Improving an antibody against a TraR/DksA family regulator

Target sequence: MGSAELKHQIEEEIKRTEALVTEYKEMSQPVSPDDAIGRISRMDAINNKSVTEAALRQAENKLASLKSVISNIDSPDFGICVSCKQPIPIGRILIRPESQRCVNCAR

Starting antibody Fv: VH: QVQLVESGGGVVQPGRSLRLSCAASGFLIKDYVMHWVRQTPDRGLEWVAIILPMLGLRFYADSVKGRFTISRDNYKNTLYLQMNSLRAEDTAVYFCARSYNDDPDDFTFHYWGQGTLVTVSS VL: DIQMTQSPSTLSASVGDRVTITCRASQSIYNYLAWYQQKPGKAPKLLIYKASNLQTGVPSRFSGSGSGTEFTLTISGLQPDDFVTYYCLQVFSLGTFGQGTKVEIK

A model of the two together, with the target as the first chain:
């Protein structure tokens, strides 16, 4: 698989993740203190906000990781083992894009 | 303990859509590399699609790009294959498969479901 | 794409025989090669991963060797349950299967 296809798939995932971040930011707006439903309903609203904020943090972390990978993809050394100078297997790159060694040299 | 159960296969006309499901138990699909693989008597085994853990990157065989979409629902612990614009050559038994996580660089298909048959005929 | 050429397509043998099946890759896949067994109507079962590692629960009569572009599955002392189909799979990139080898009773 060429770097163009990898870059395209990362760009598509960035778009999807940016959309999720936007959605979660809208859902995590402050809970109104004027909630007319009793204490139990206010606790449920606070709990839903807490779950949404956790999802937002996860989406933001994922987005940062995707942007880090794509910033390095055009480097001449991307995907090349620093020890043996052979291509790193695609699976190792896709799971751990920071990997600098192939499986054999990383042993 | 690890179990993968495919469903959603059937007979459909060309040009129609079908969604396959793969219910997983004994592990969380969000943590593993998941695949769809198909098989016909004359073409043998063919890899179709992959979805990666963590960043969720998705890749497809050239024969299905633009028509098929792999996805997962982490709440239901279920993998999906949305198959659009189906063709006669898409007729196959479809398996879901999981790669082994003890070596994350090894995409070998260690666990397989039993398969679901998709038949595309007019 | 990496092409995998598996040979032979069909192999006739007797119980107790030693047989070999070969897969050749169109480029180096290092040791990222797996072997599968498939019985009729069943999903493939992993035999060998990373060219030579025997999967847990697989009998020791199965062995794998090779690296780079040429790989061999050897079955020493064929048993009645071994007369089924075998596939290789490269996983250096996005997976590619060989065409399969059917082992038939002579």
């Amino acid at each position: 698989m060429g770097s163009a296809e990898l870059k395209h798939q990362i760009e598509e995932e960035i778009k999807r993740t940016e959309a999720l971040v936007t959605e979660y930011k809208e859902m995590s707006q402050p809970v109104s203190p004027d909630d007319a439903i009793g204490r139990i309903s206010r606790m449920d609203a606070i709990n839903n906000k807490s779950v949404t904020e956790a999802a937002l943090r996860q989406a933001e972390n994922k987005l940062a990781s995707l942007k880090s990978v794509i910033s390095n993809i055009d480097s001449p050394d991307f995907g090349i083992c620093v020890s043996c100078k052979q291509p790193i297997p695609i699976g190792r790159i896709l799971i751990r894009p920071e990997s600098q060694r192939c499986v054999n040299c990383a042993r | 303990q690890v179990q993968l159960v495919e469903s959603g296969g059937g007979v459909v006309q060309p040009g129609r859509s079908l969604r396959l499901s793969c219910a997983a138990s004994g592990f969380l699909i969000k943590d593993y590399v998941m695949h769809w693989v198909r098989q016909t008597p004359d073409r043998g085994l063919e890899w179709v699609a992959i979805i990666l853990p963590m960043l969720g990157l998705r890749f497809y065989a050239d024969s299905v790009k633009g028509r098929f979409t792999i996805s997962r629902d982490n709440y239901k612990n279920t993998l999906y294959l949305q198959m659009n614009s189906l063709r006669a050559e898409d007729t196959a038994v479809y398996f879901c498969a999981r790669s082994y996580n003890d070596d994350p660089d090894d995409f070998t298909f260690h666990y397989w479901g039993q398969g679901t048959l998709v038949t595309v005929s007019s | 794409d990496i092409q995998m050429t598996q040979s032979p397509s069909t192999l006739s043998a007797s119980v107790g025989d030693r047989v070999t099946i070969t897969c050749r890759a169109s480029q180096s896949i290092y040791n990222y090669l797996a072997w599968y067994q498939q019985k009729p109507g069943k999903a493939p079962k992993l035999l060998i991963y990373k060219a030579s590692n025997l999967q847990t629960g697989v009998p020791s009569r199965f062995s794998g060797s090779g690296s780079g572009t040429e790989f061999t599955l050897t079955i020493s002392g064929l048993q009645p349950d071994d007369f089924v189909t075998y596939y290789c799979l490269q996983v250096f990139s996005l997976g590619t299967f060989g065409q399969g080898t059917k082992v038939e009773i002579k």

The target is a TraR/DksA family transcriptional regulator from the Bacteroidota/Chlorobiota group, possibly a single domain of it. The site combines the N-terminal helix, a helical patch around L66, and the loops and short helix from Q86 onward.

Antibody residues carry H: or L: for the heavy or light chain, numbered sequentially rather than by an antibody scheme. Target residues have no prefix. Each step alters the parent, meaning the best design so far. All structures and binding effects are predicted from modelled interfaces, not measured.

Problem 1. Is the H:F107V variant predicted to bind more tightly than the parent?

Solution. No, about as tightly. In CDR-H3, H:F107 rests against G91 and I95, while the smaller valine makes no lasting contact. The ring seems dispensable, but the parent stays.

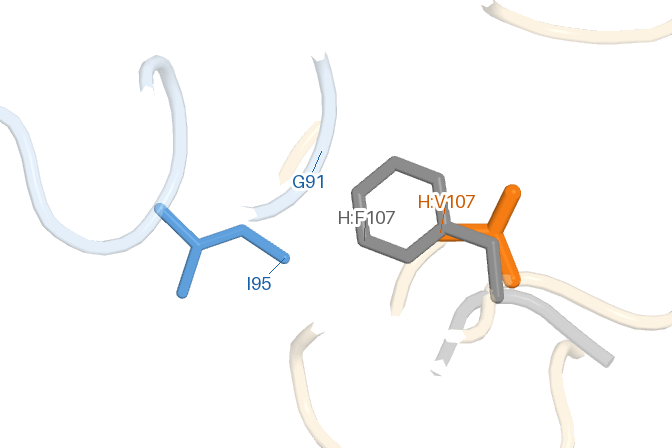
H:F107V near G91 and I95, with the old side chain gray, the new one orange and target residues blue. The close-ups each come from a single predicted structure, whose polar contacts are dashed; only those that persist from model to model count as bonds in the text.

Problem 2. Is predicted binding better, worse or the same with H:R58Q and H:D105V?

Solution. Worse. In CDR-H2, glutamine removes a positive charge near R16 and forms a backbone hydrogen bond with Q9. In CDR-H3, valine gives up the aspartate's salt bridge to R92 and only grazes R92 and V103. That loss may outweigh the gain, though neither change is tested alone. Both are dropped.

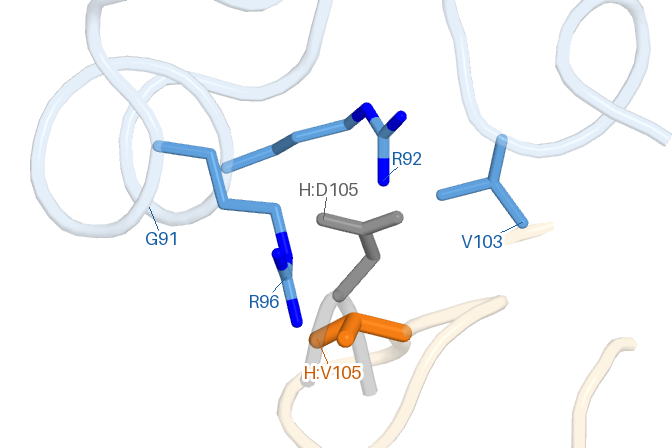
H:D105V beside G91, R92, R96 and V103.

Problem 3. Does L:Y32F give better predicted affinity than the parent has?

Solution. No, about equal affinity. The CDR-L1 tyrosine lies against P89 and V103, whereas phenylalanine has no steady partner. Neither the hydroxyl nor that packing appears decisive. Tyrosine stays.

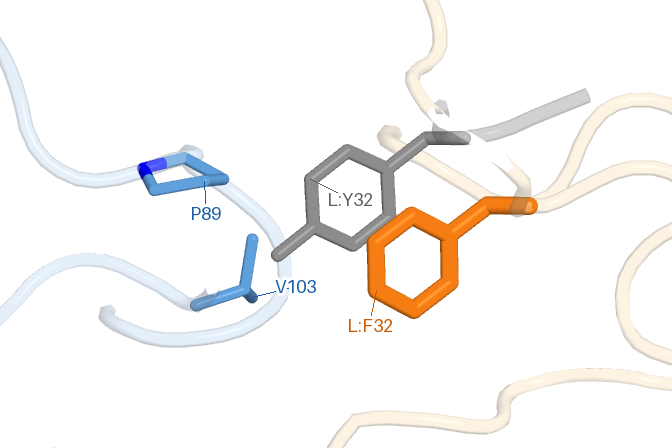
L:Y32F beside P89 and V103.

Problem 4. Give a verdict on H:L57M with H:F107N: tighter, looser or the same predicted binding?

Solution. Far looser. The parent's H:L57, in CDR-H2, meets I10 and E13, and H:F107 covers G91 and I95. The variant has no reliable modelled placement, so its contacts cannot be read. A flexible methionine or a polar asparagine might each suit these largely nonpolar spots poorly. Neither is kept.

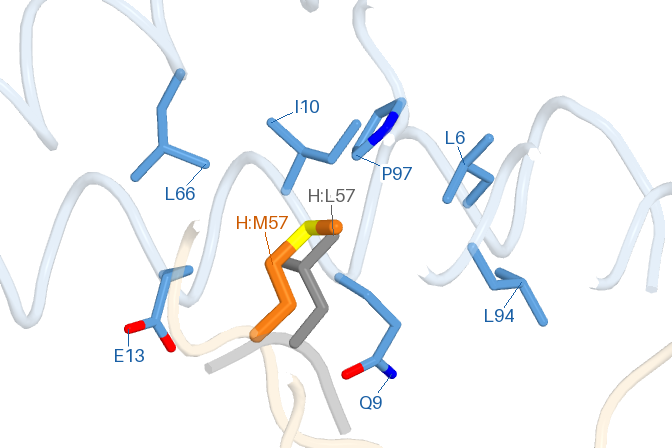
H:L57M among L6, Q9, I10, E13, L66, L94 and P97.

Problem 5. Is the H:L55V variant expected to bind more tightly than the parent?

Solution. No, much less tightly. H:L55 reaches from CDR-H2 to L66, and with valine the model finds no convincing way to dock. Valine is also hydrophobic but is shorter and branches next to the backbone, so leucine's reach and shape probably matter. Leucine stays.

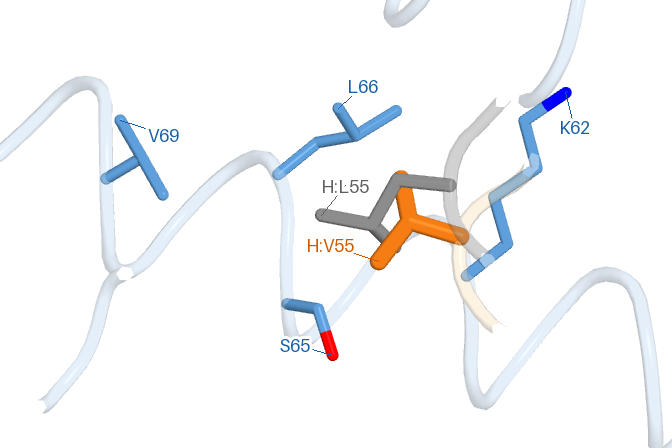
H:L55V near K62, S65, L66 and V69.

Problem 6. Is L:L94W better, worse or the same for predicted binding?

Solution. Better. The CDR-L3 leucine touches only M1, while tryptophan spans M1, I90, G91 and the target's L94. Its broad ring probably buries more nonpolar surface. H:L57 also gains L66 and L94, and H:K65 meets E5, although the backbone hydrogen bond between L:F92 and I90 is lost. This variant becomes the parent.

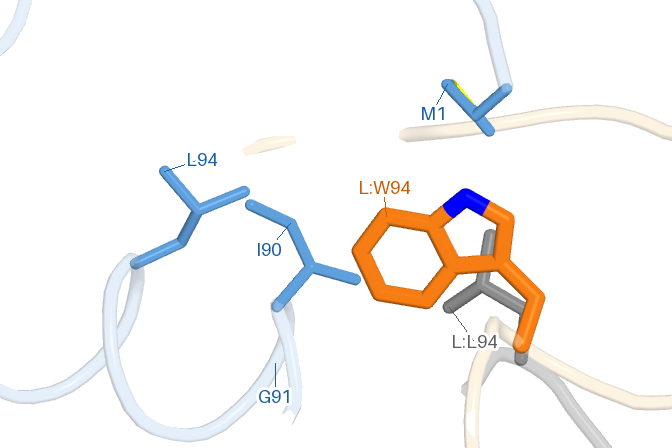
L:L94W with M1, I90, G91 and L94.

Problem 7. Do H:P53A and H:D105Y together improve predicted affinity?

Solution. No, affinity is poorer. In this parent, H:D105 sits against P89 and V103. Tyrosine instead meets R92, I95 and R96, hydrogen bonding to R96. Meanwhile, alanine loses proline's contact with I95, as does its CDR-H2 neighbour H:L52, though H:V33 gains one. L:W94 also leaves G91. Disturbed packing may offset the new bond, but the changes cannot be separated. Both are dropped.

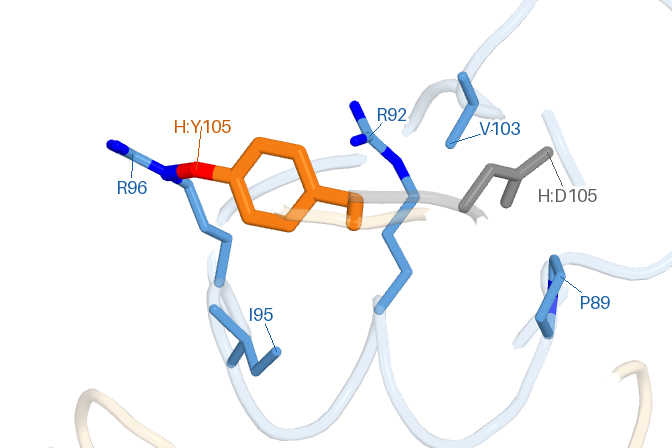
H:D105Y near P89, R92, I95, R96 and V103.

Problem 8. What is the predicted verdict on H:F107L: tighter, looser or the same?

Solution. About the same. Leucine only brushes G91 and I95, where phenylalanine fits closely, and H:L52 loses I95. As with valine, a smaller nonpolar side chain seems tolerated. The parent stays.

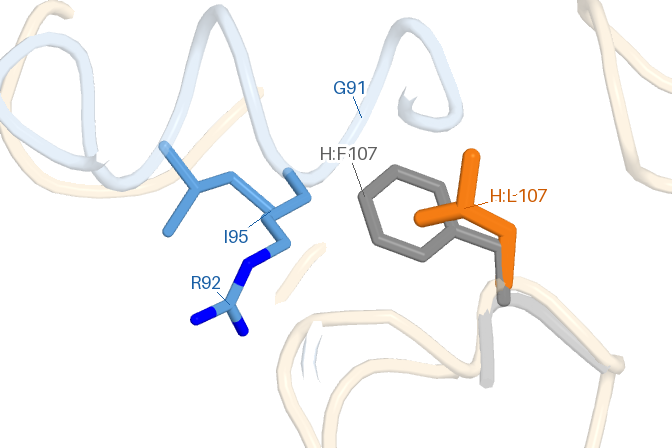
H:F107L beside G91, R92 and I95.

Problem 9. Is the variant with H:L55W and H:D105F predicted to bind more tightly than the parent?

Solution. No, far less tightly. H:L55 now nestles among K62, S65, L66 and P97, with H:D105 against P89 and V103. No trustworthy complex emerges with the two aromatics. Together with the valine result, this suggests that H:55 needs a close fit, though phenylalanine at H:105 may contribute. Neither is kept.

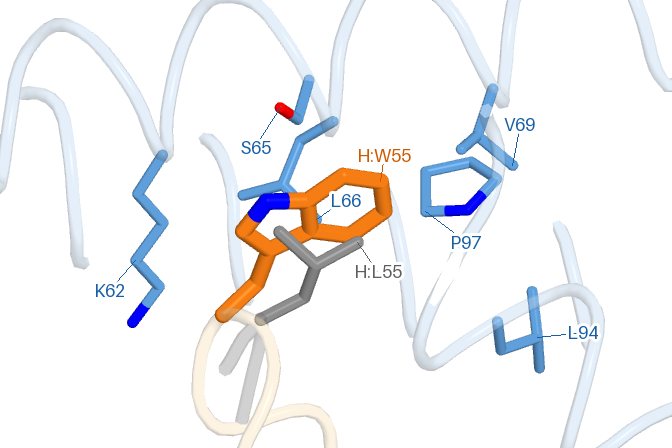
H:L55W laid onto the parent's pose, near K62, S65, L66, V69, L94 and P97.

Problem 10. With H:L57F and H:D105E, is predicted binding better, worse or the same?

Solution. Worse. Phenylalanine keeps leucine's contacts with I10, L66 and L94, and trades E13 for Q9. Glutamate leaves P89, forms a salt bridge with R92 and hydrogen bonds to the V103 backbone. These contacts look favorable and do not explain the decline. Both changes are dropped.

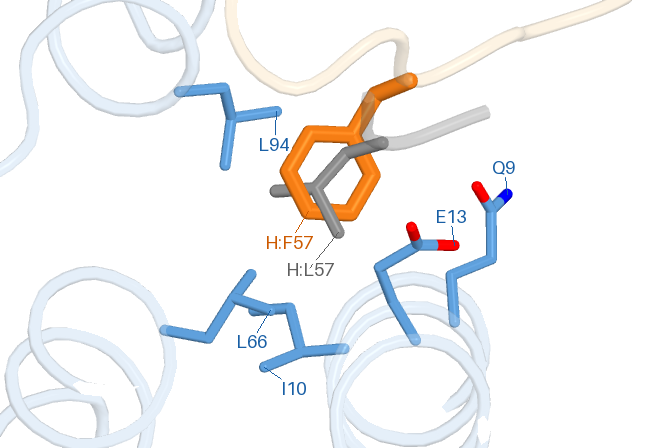
H:L57F among Q9, I10, E13, L66 and L94.

Problem 11. Do H:D105H and H:F107L give better predicted affinity than the parent has?

Solution. Yes, better affinity. Histidine gives up P89 and V103 and has no steady partner, while leucine meets G91 and R92 instead of G91 and I95. Nearby, H:D103 gains a salt bridge to R92 and H:N101 a backbone hydrogen bond with R96. H:V33 gains I95, though some packing on L66, E5 and L94 is lost.

H:F107L alone makes little difference to this same parent, so the gain appears to need histidine, alone or in combination. It may help CDR-H3 settle differently against the arginines. Both changes carry forward.

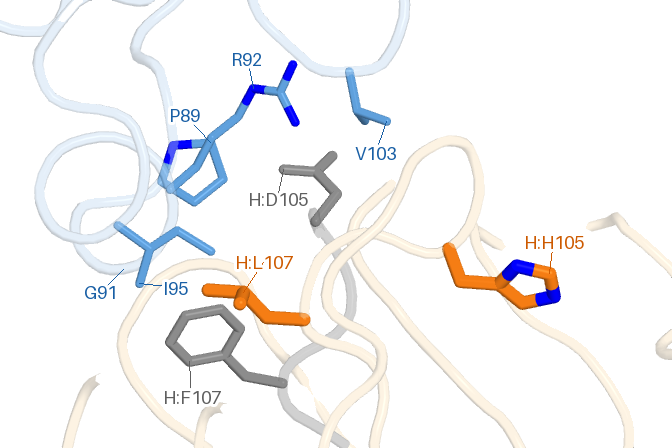
H:F107L and H:D105H near P89, G91, R92, I95 and V103.

Problem 12. Give a verdict on H:P53V: is modelled binding tighter, looser or the same?

Solution. About the same. Valine touches I95 as proline does, so either compact nonpolar residue seems to serve. Small shifts elsewhere, including a salt bridge from H:D103 to R96, bring no clear benefit. Proline stays.

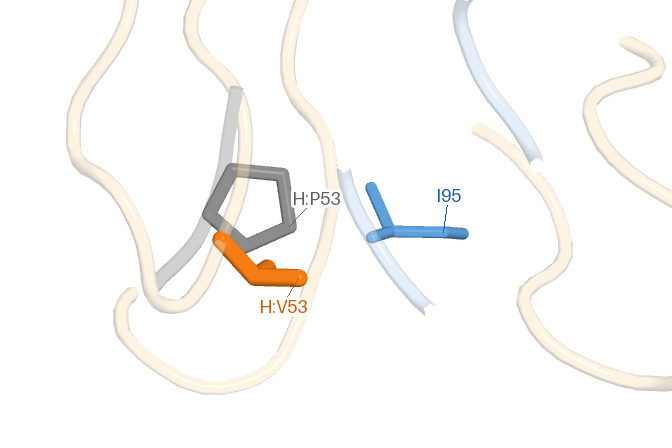
H:P53V beside I95.

Problem 13. Is the variant with H:R58W and L:Y30L expected to bind more tightly than the parent?

Solution. Yes, more tightly. Tryptophan removes the like charge near R16, lies against Q9 and forms a backbone hydrogen bond with it. In CDR-L1, leucine keeps tyrosine's contact with Q86 but loses P87. Less repulsion and added packing could explain the gain, although neither change is isolated. Both join the parent.

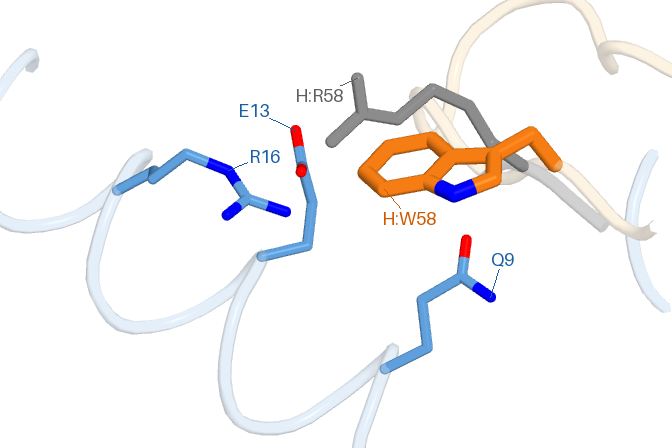
H:R58W near Q9, E13 and R16.

Problem 14. Are H:F59Y and L:F92Y together better, worse or the same for predicted binding?

Solution. Worse. Each adds a hydroxyl to a ring on nonpolar surface. In CDR-H2, H:Y59 still meets M1, L6 and L94. In CDR-L3, L:Y92 only skims P87, P89 and I90, where phenylalanine sits firmly on both prolines. Looser packing or an unpartnered hydroxyl at either position may be the cost. Both phenylalanines stay.

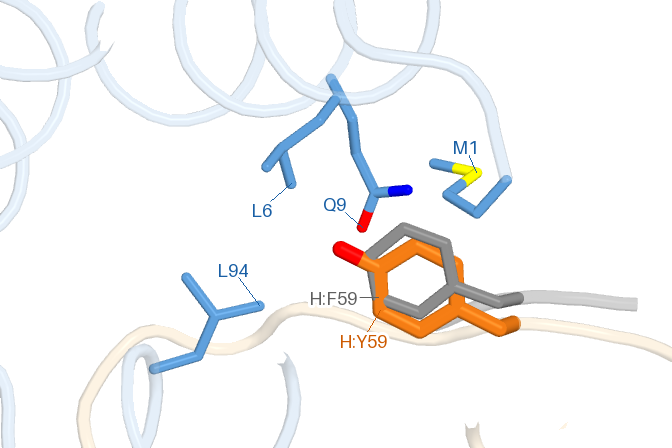
H:F59Y among M1, L6, Q9 and L94.

Problem 15. Does L:L30I improve predicted affinity over the parent?

Solution. No, affinity is about equal. Isoleucine keeps leucine's contact with Q86 and adds P87, which apparently counts for little. Leucine stays.

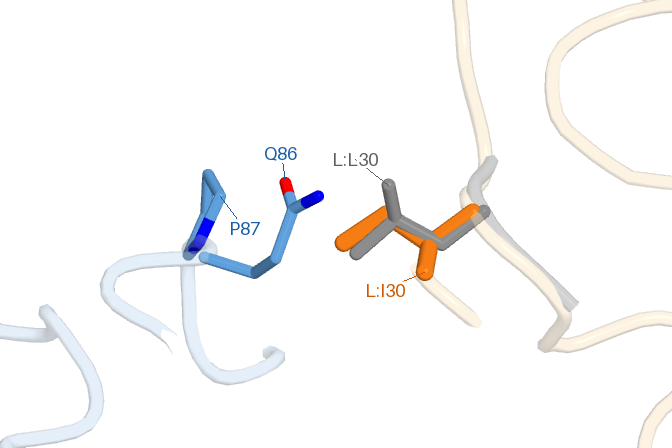
L:L30I beside Q86 and P87.

The best design comes from step 13 and carries H:R58W, H:D105H, H:F107L, L:Y30L and L:L94W. It is predicted to bind far better than the starting antibody, with a confidently modelled interface.

Final sequence: VH: QVQLVESGGGVVQPGRSLRLSCAASGFLIKDYVMHWVRQTPDRGLEWVAIILPMLGLWFYADSVKGRFTISRDNYKNTLYLQMNSLRAEDTAVYFCARSYNDDPHDLTFHYWGQGTLVTVSS VL: DIQMTQSPSTLSASVGDRVTITCRASQSILNYLAWYQQKPGKAPKLLIYKASNLQTGVPSRFSGSGSGTEFTLTISGLQPDDFVTYYCLQVFSWGTFGQGTKVEIK

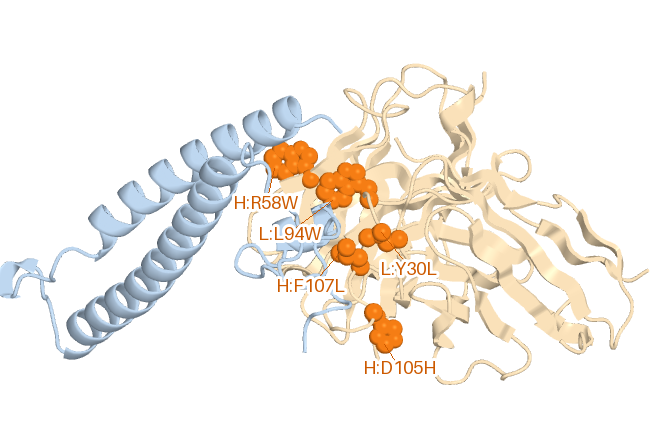
The final complex, with the target pale blue, the antibody pale orange and side chains that differ from the start as orange spheres.

For this target, the predictions favor a well-fitted hydrophobic centre. They favor leucine at H:55 against L66, leucine at H:57 against I10 and L94, phenylalanine at H:59 over M1, L6 and L94, and phenylalanine at L:92 on P87 and P89. Tryptophan at L:94, covering I90 and G91, gives the clearest gain from a single change. H:V33, H:L52 and H:P53 surround I95.

Around that centre, the models favor acidic H:D103 and H:D106 facing R92, with H:D103 also reaching R96, and H:K65 opposite E5. Histidine at H:105 with leucine at H:107, and tryptophan at H:58 with leucine at L:30, are supported as pairs. Similar nonpolar residues are tolerated at H:53, H:107, L:30 and L:32.

The clearest change to avoid is shortening H:55 to valine. On evidence from paired changes only, the predictions also discourage enlarging H:55, replacing H:L57, placing asparagine at H:107, adding hydroxyls at H:59 and L:92, and keeping a positive charge near R16.